The starting design was a 75-residue minibinder that lay along a bacterial transcriptional repressor, pairing one of its strands with one of the target's. All structures and binding effects described here were computed, not measured.

Target sequence: MTRKTEQRSAIHEVLKAAEGPLSVPEILIRAQELVPGLGTATVYRNIKMAIKEGHLATVDVPGEPVRYEAAGQHHHHHFKCLACGKVYDIEGCFEALDRLAPRDYQVEGHELTLYGRCSACRTPSIF

Starting design: NELLRRFRRLRPNYVVLDPRRGVPTPLVAVVAARDRAGRHDYADILIRLGDDAYALISLRMPGPDPAAVAERVLQ

In silico complex, binder last:
Amino acid sequence: MTRKTEQRSAIHEVLKAAEGPLSVPEILIRAQELVPGLGTATVYRNIKMAIKEGHLATVDVPGEPVRYEAAGQHHHHHFKCLACGKVYDIEGCFEALDRLAPRDYQVEGHELTLYGRCSACRTPSIF
Amino acid sequence: NELLRRFRRLRPNYVVLDPRRGVPTPLVAVVAARDRAGRHDYADILIRLGDDAYALISLRMPGPDPAAVAERVLQ
């Protein structure tokens, strides 16, 4: 087992375990817990190769830096926490959103992004 | 609104709608946009759901007209 194989595996495991798409800084921090001393350049190189190989996909969240996730995901909806910046996957069917287009337009797809505060960033209630 | 200022910097061609008198509207903006790779056109519809809560609906369509989309959404 080589160091390069260990680094690649750590990045893939981080993305597979995540609750949503991750930015490069988020990948780096989590992968460094598995492979101490892992550098930013190594993360970028491994992501680029994994996309070429079809194992990872990019996620375009409007107004945000590019994020990455394991390929083969079947939903495109996301929640971004405005407090911590973490992005979560949301399951659901939102086909009715296509009705917001004018009648003469052919909607080829839709994406929904929600912004708010995640449960971890809300102030707990005191009973 | 910080989210709106961020969107204005990234999406300079958006239509900003004023609330109607006496009837508040949740619609914040409609913007014609492209994905990062420049392959697909979108109409981005930004809706305020509450304090610190927003929905961004991106509809993929060729040649979106933000004014026409905003008009439809307000109906």

On the binder's fourth strand, Y54, L56, S58 and R60 made backbone hydrogen bonds along target E108 to Y115. Binder I45, I57, L59, M61 and V73 covered a nonpolar patch formed by target L97, L100, A101 and Y105. Binder R6, L10 and R36 held the target loop around G63, and binder D52 formed a salt bridge with target R117. Mutations below are all in the binder, and each variant was compared with the working design, the best one up to that point.

Y14M/P62S changed a first-strand tyrosine with no lasting target contact and a fourth-strand proline that grazed target Y105, Q106 and E108. Introducing the pair lowered predicted affinity. S62 made a backbone hydrogen bond with target Q106, probably helped by the amide hydrogen that proline lacks, and also bonded to E108. Binder R36, however, lost its hold on target D60, E64 and V66.

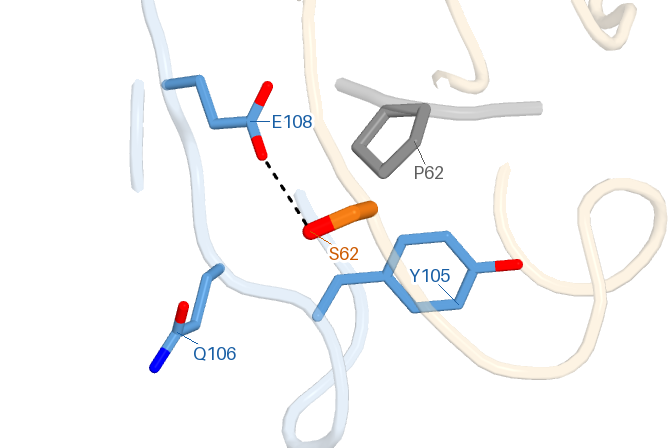
P62S is shown near target Y105, Q106 and E108, with the old side chain in gray, the new one in orange and target residues in blue. Throughout, dashed lines are the polar contacts of just the one model drawn; a bond that most other predictions lack is treated as absent in the text.

P62S was then tried alone, removing the same lightly touching proline. With the working design as the baseline, it sharply lowered predicted affinity. The serine made the same bonds and R36 again let go, so extending the strand pairing was evidently not enough by itself.

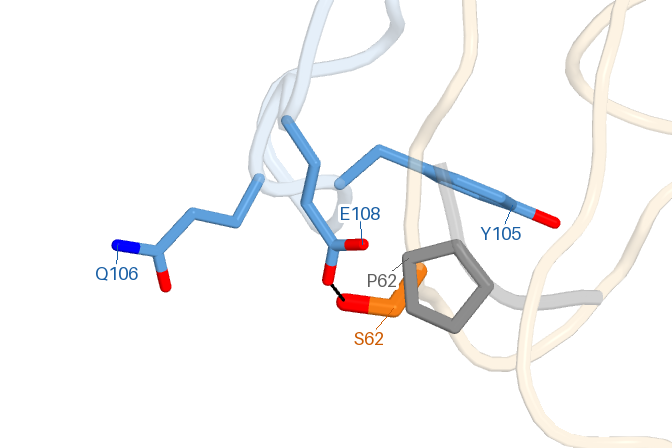
P62S is shown with target Y105, Q106 and E108.

R60H/P62S also replaced the strand arginine that lay against target E108 and G109 and formed a salt bridge with E108. The pair was likely a major setback. H60 kept the backbone bonds but lost the packing and salt bridge, though P62S had fared badly even without it.

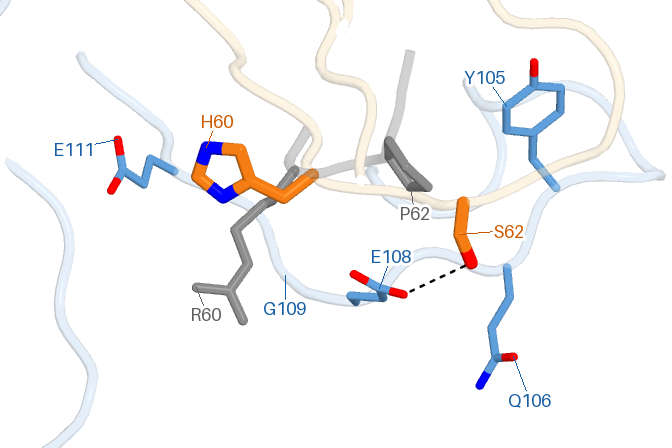
R60H and P62S are shown with target Y105, Q106, E108, G109 and E111.

L56D/R72V replaced a strand leucine that rested on target P62 and paired with T113, and a second-helix arginine that touched target R99, L100 and P102. In the model, this variant seemed a far weaker binder, and no reliable pose emerged. A charge against the target's proline ring may have been costly, but the mutations were not separated.

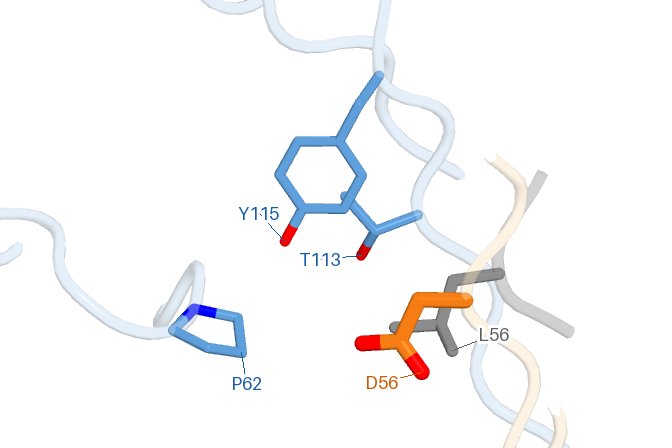
L56D is shown with target P62, T113 and Y115.

P26D/R60H combined a loop position that had no stable contact with replacement of the arginine bridging to target E108. Predicted affinity was diminished versus the working design. H60 kept the backbone bonds and packing, so the missing salt bridge was a plausible cause, although D26 could have contributed indirectly.

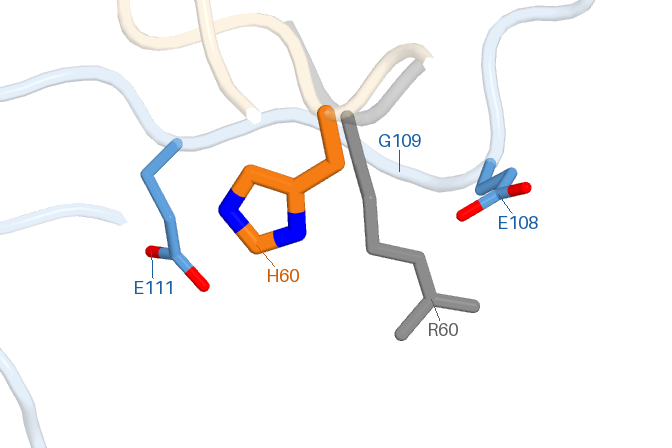
R60H is shown with target E108, G109 and E111.

G22A/P62S changed a loop glycine that made no regular contact, along with the proline near target Q106. Introducing these mutations reduced predicted affinity. A22 stayed off the target, while S62 made its usual bonds and R36 disengaged.

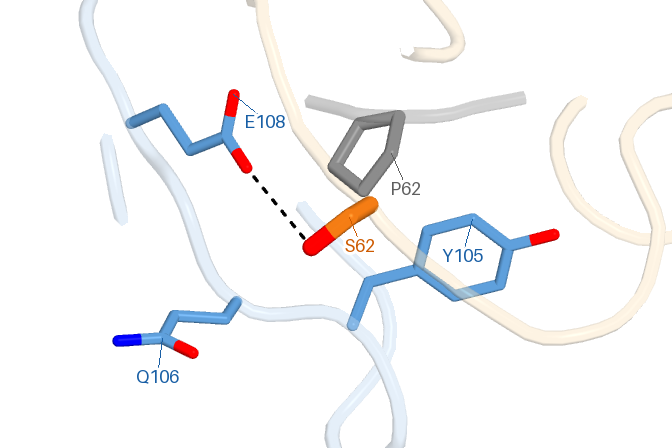
P62S is shown beside target Y105, Q106 and E108.

P26D/P62S replaced both the noncontacting loop proline and the strand proline. Against the working design, computed affinity fell. Binder L10 gained packing on target P62, but R36 again lost its contacts. D26 made none, so the contacts did not explain why the drop was smaller than with P62S alone.

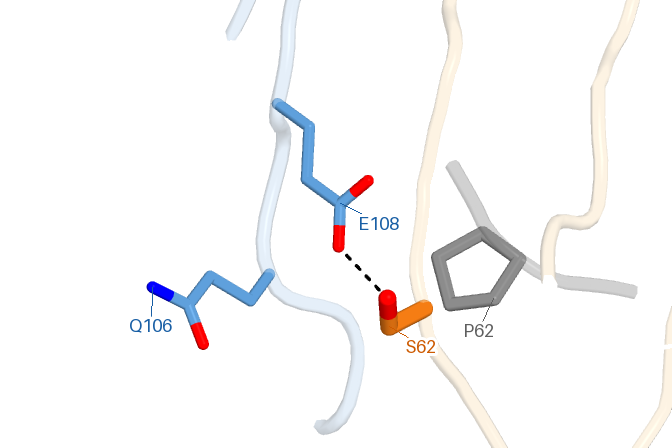
P62S is shown with target Q106 and E108.

P62R/D65F changed the strand proline and a loop aspartate whose backbone hydrogen-bonded to target Y105. This was likely a step back. R62 paired with target Q106 and formed a salt bridge with E108, but F65 only brushed Y105 and R36 came away. Those losses may have outweighed the new charge pair.

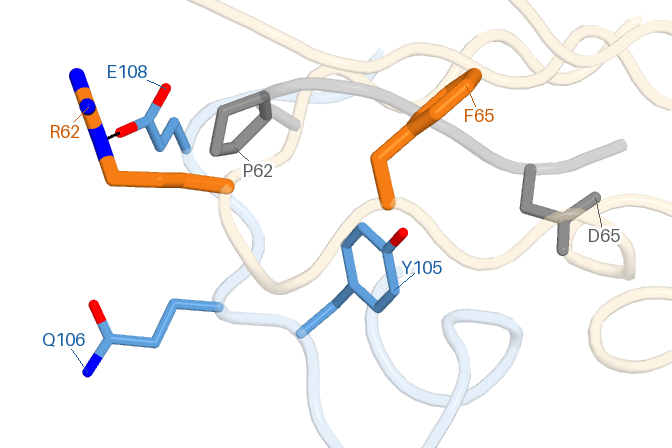
P62R and D65F are shown with target Y105, Q106 and E108.

R11M/M61F replaced a loop arginine that grazed target P62 and a strand methionine nestled against target A101 and Y105. The modelled variant appeared to bind much more weakly and could not be placed with confidence. A rigid ring may have fitted poorly where flexible methionine had sat, though R11M could also have been responsible.

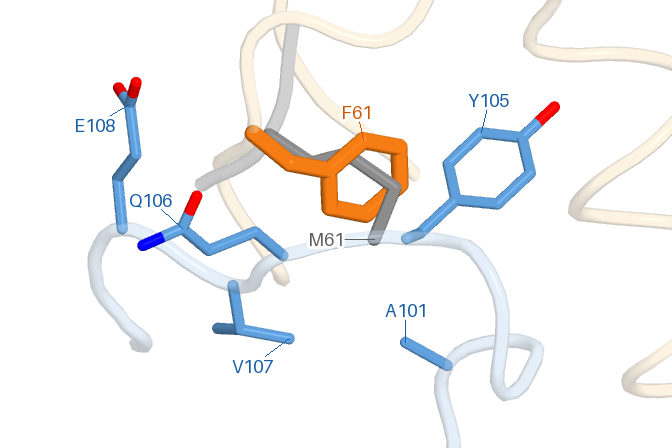
M61F is shown with target A101, Y105, Q106, V107 and E108.

P62M/A68M changed the strand proline and a second-helix alanine that lightly touched target P102. Predicted affinity was below that of the working design. M62 paired with target Q106 and lay against E108, M68 found no steady partner, and R36 detached. The Q106 bond had now formed with serine, arginine and methionine, suggesting it mainly required removing the proline.

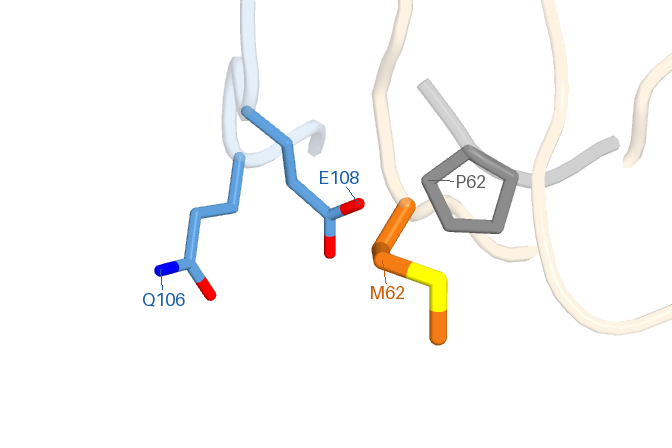
P62M is shown with target Q106 and E108.

R6Y/L56Q replaced a first-helix arginine that bonded to target G63 and E64, and the leucine on target P62. Introducing them weakened predicted binding. Y6 settled on target P62 but gave up the arginine's hydrogen bond and salt bridge. Q56 kept the leucine's contacts and added a hydrogen bond to target Y115. Either the lost charge pair or the more polar side chain at 56 could have been the cause.

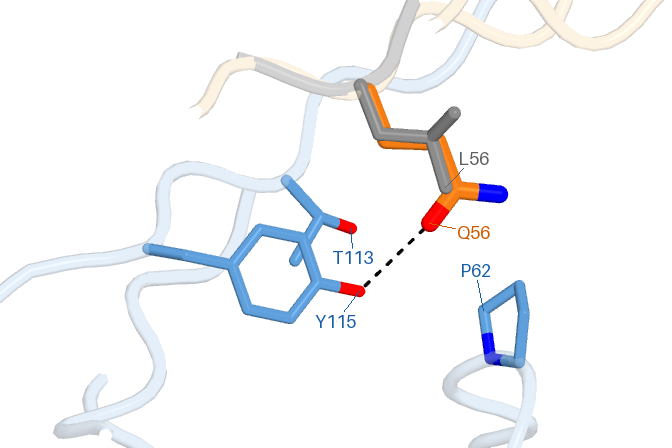
L56Q is shown with target P62, T113 and Y115.

R36F removed the loop arginine that formed a salt bridge with target D60, bonded to the E64 backbone and lay on V66. Relative to the working design, it lowered predicted affinity. F36 made no lasting contact, and binder D65 lost its bond to target Y105. The arginine's polar contacts probably mattered in this arrangement, and a nonpolar ring could not supply them.

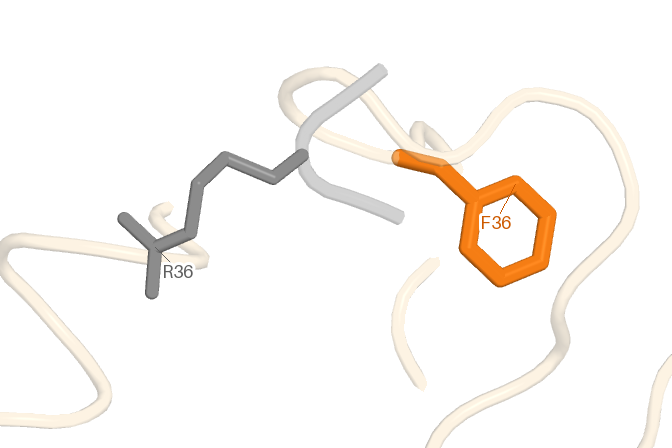
R36F is shown with the old binder laid onto the new pose and no target residue close enough to be drawn.

L27N/P62S changed a loop leucine with no steady target contact, together with the proline near target Q106. The pair was likely an improvement and became the working design. S62 bonded to target Q106 and E108, and R36 let go as before. This time, binder L10 packed against target P62 and Y115 and made a backbone hydrogen bond with G63, which may have compensated. Since P62S alone had done poorly, L27N made the difference alongside it. N27 had no stable target contact, so its effect was presumably indirect, perhaps through the binder's shape.

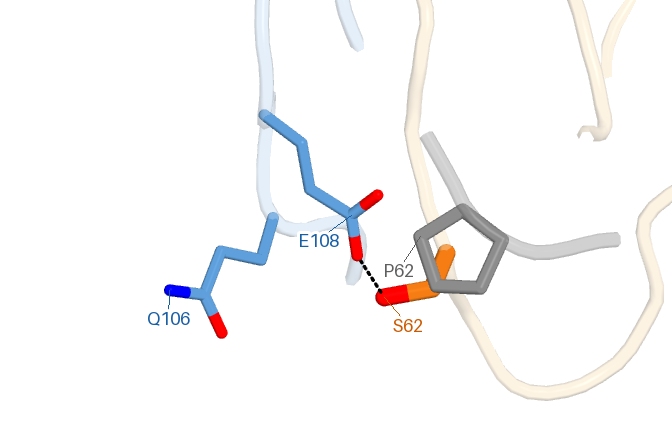
P62S is shown beside target Q106 and E108.

P66D, made on this new background, replaced a proline at the start of the second helix that just touched target Y105. Modelled with the target, it seemed a much weaker binder. D66 gained a backbone hydrogen bond to Y105, so the contacts did not explain the result. The proline's rigidity may have helped set the helix in place.

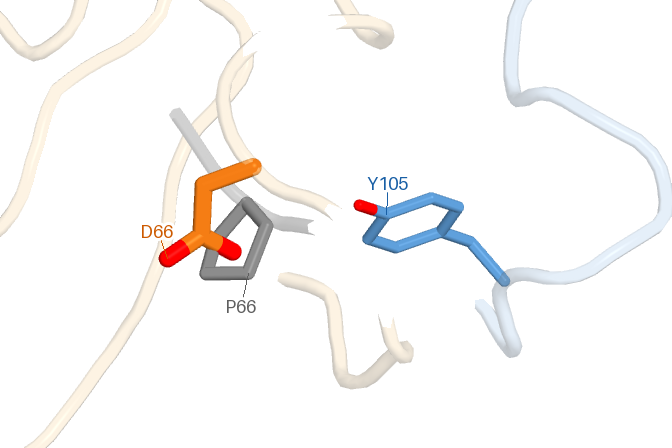
P66D is shown with target Y105.

L56H replaced the leucine that sat on target P62 and paired with T113. Predicted affinity was greatly diminished versus the working design. H56 kept those contacts, but binder L10 lost its hold on target P62, G63 and Y115. Both leucines had shared the target's proline, and a polar ring probably disturbed that nonpolar cluster.

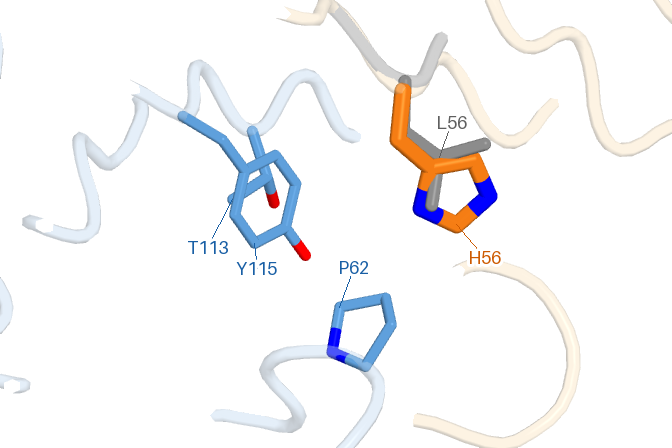
L56H is shown with target P62, T113 and Y115.

R60H was next tried alone. In the working design, R60 hydrogen-bonded to the backbone of target E108 and G109 but no longer formed a salt bridge. Introducing histidine raised predicted affinity, and the mutation was carried forward. H60 kept the strand pairing and packed against G109. With the salt bridge already gone and S62 bonding to E108, there was probably less to lose than when R60H was tried on the starting design.

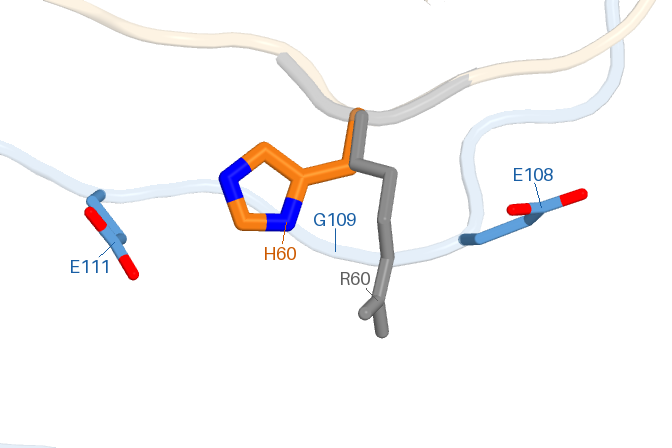
R60H is shown beside target E108, G109 and E111.

L56R/D65H replaced the leucine on target P62 and the loop aspartate bonded to target Y105. With the updated working design as the baseline, predicted affinity dropped steeply. H65 kept the backbone bond, and R56 retained the leucine's contacts and reached target Y115, but L10 was again dislodged. The resemblance to L56H pointed to position 56, although a role for D65H was not excluded.

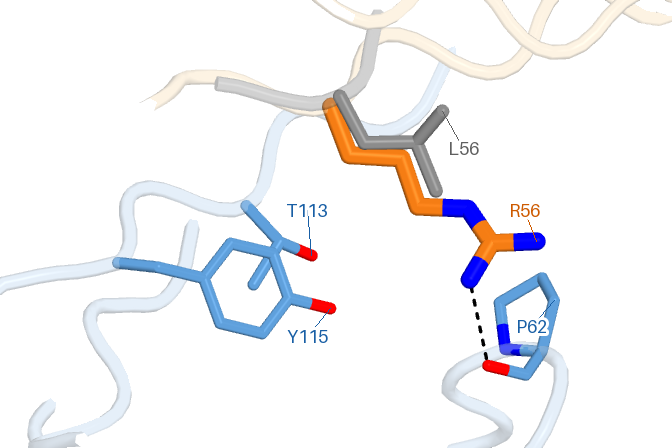
L56R is shown with target P62, T113 and Y115.

The best design overall was L27N/R60H/P62S. It was predicted to bind far better than the start, with a confidently modelled interface.

Final design: NELLRRFRRLRPNYVVLDPRRGVPTPNVAVVAARDRAGRHDYADILIRLGDDAYALISLHMSGPDPAAVAERVLQ

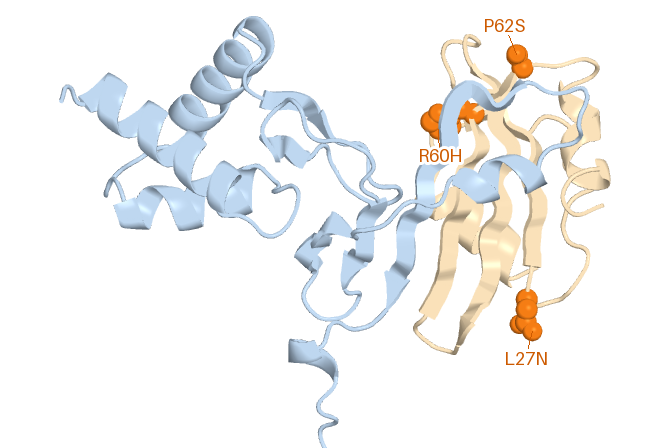
The whole final complex is shown with the target in pale blue, the binder in pale orange and the side chains that differ from the start as orange spheres.

For this target, the predictions favored a binder strand running from Y54 to S62 and pairing with target Y115 back to Q106. They favored nonpolar side chains at binder 45, 57, 59, 61 and 69, over target L97, L100, A101, P102 and Y105, and leucines at binder 10 and 56 around target P62. Charged partners edged the final interface, with binder R11, D52 and R72 meeting target D60, R117 and D104, respectively. Serine at 62 was favored only in the company of N27, and histidine at 60 only once both were present.

The predictions argued against polar or charged residues at binder 56, as every such variant fared worse, and against swapping P66 for aspartate. Phenylalanine at 61 or 65 was also suspect, though neither was tested alone. An added hydrogen bond was often not enough, and the favored designs extended the strand pairing while keeping a grip on the target loop at P62 and G63.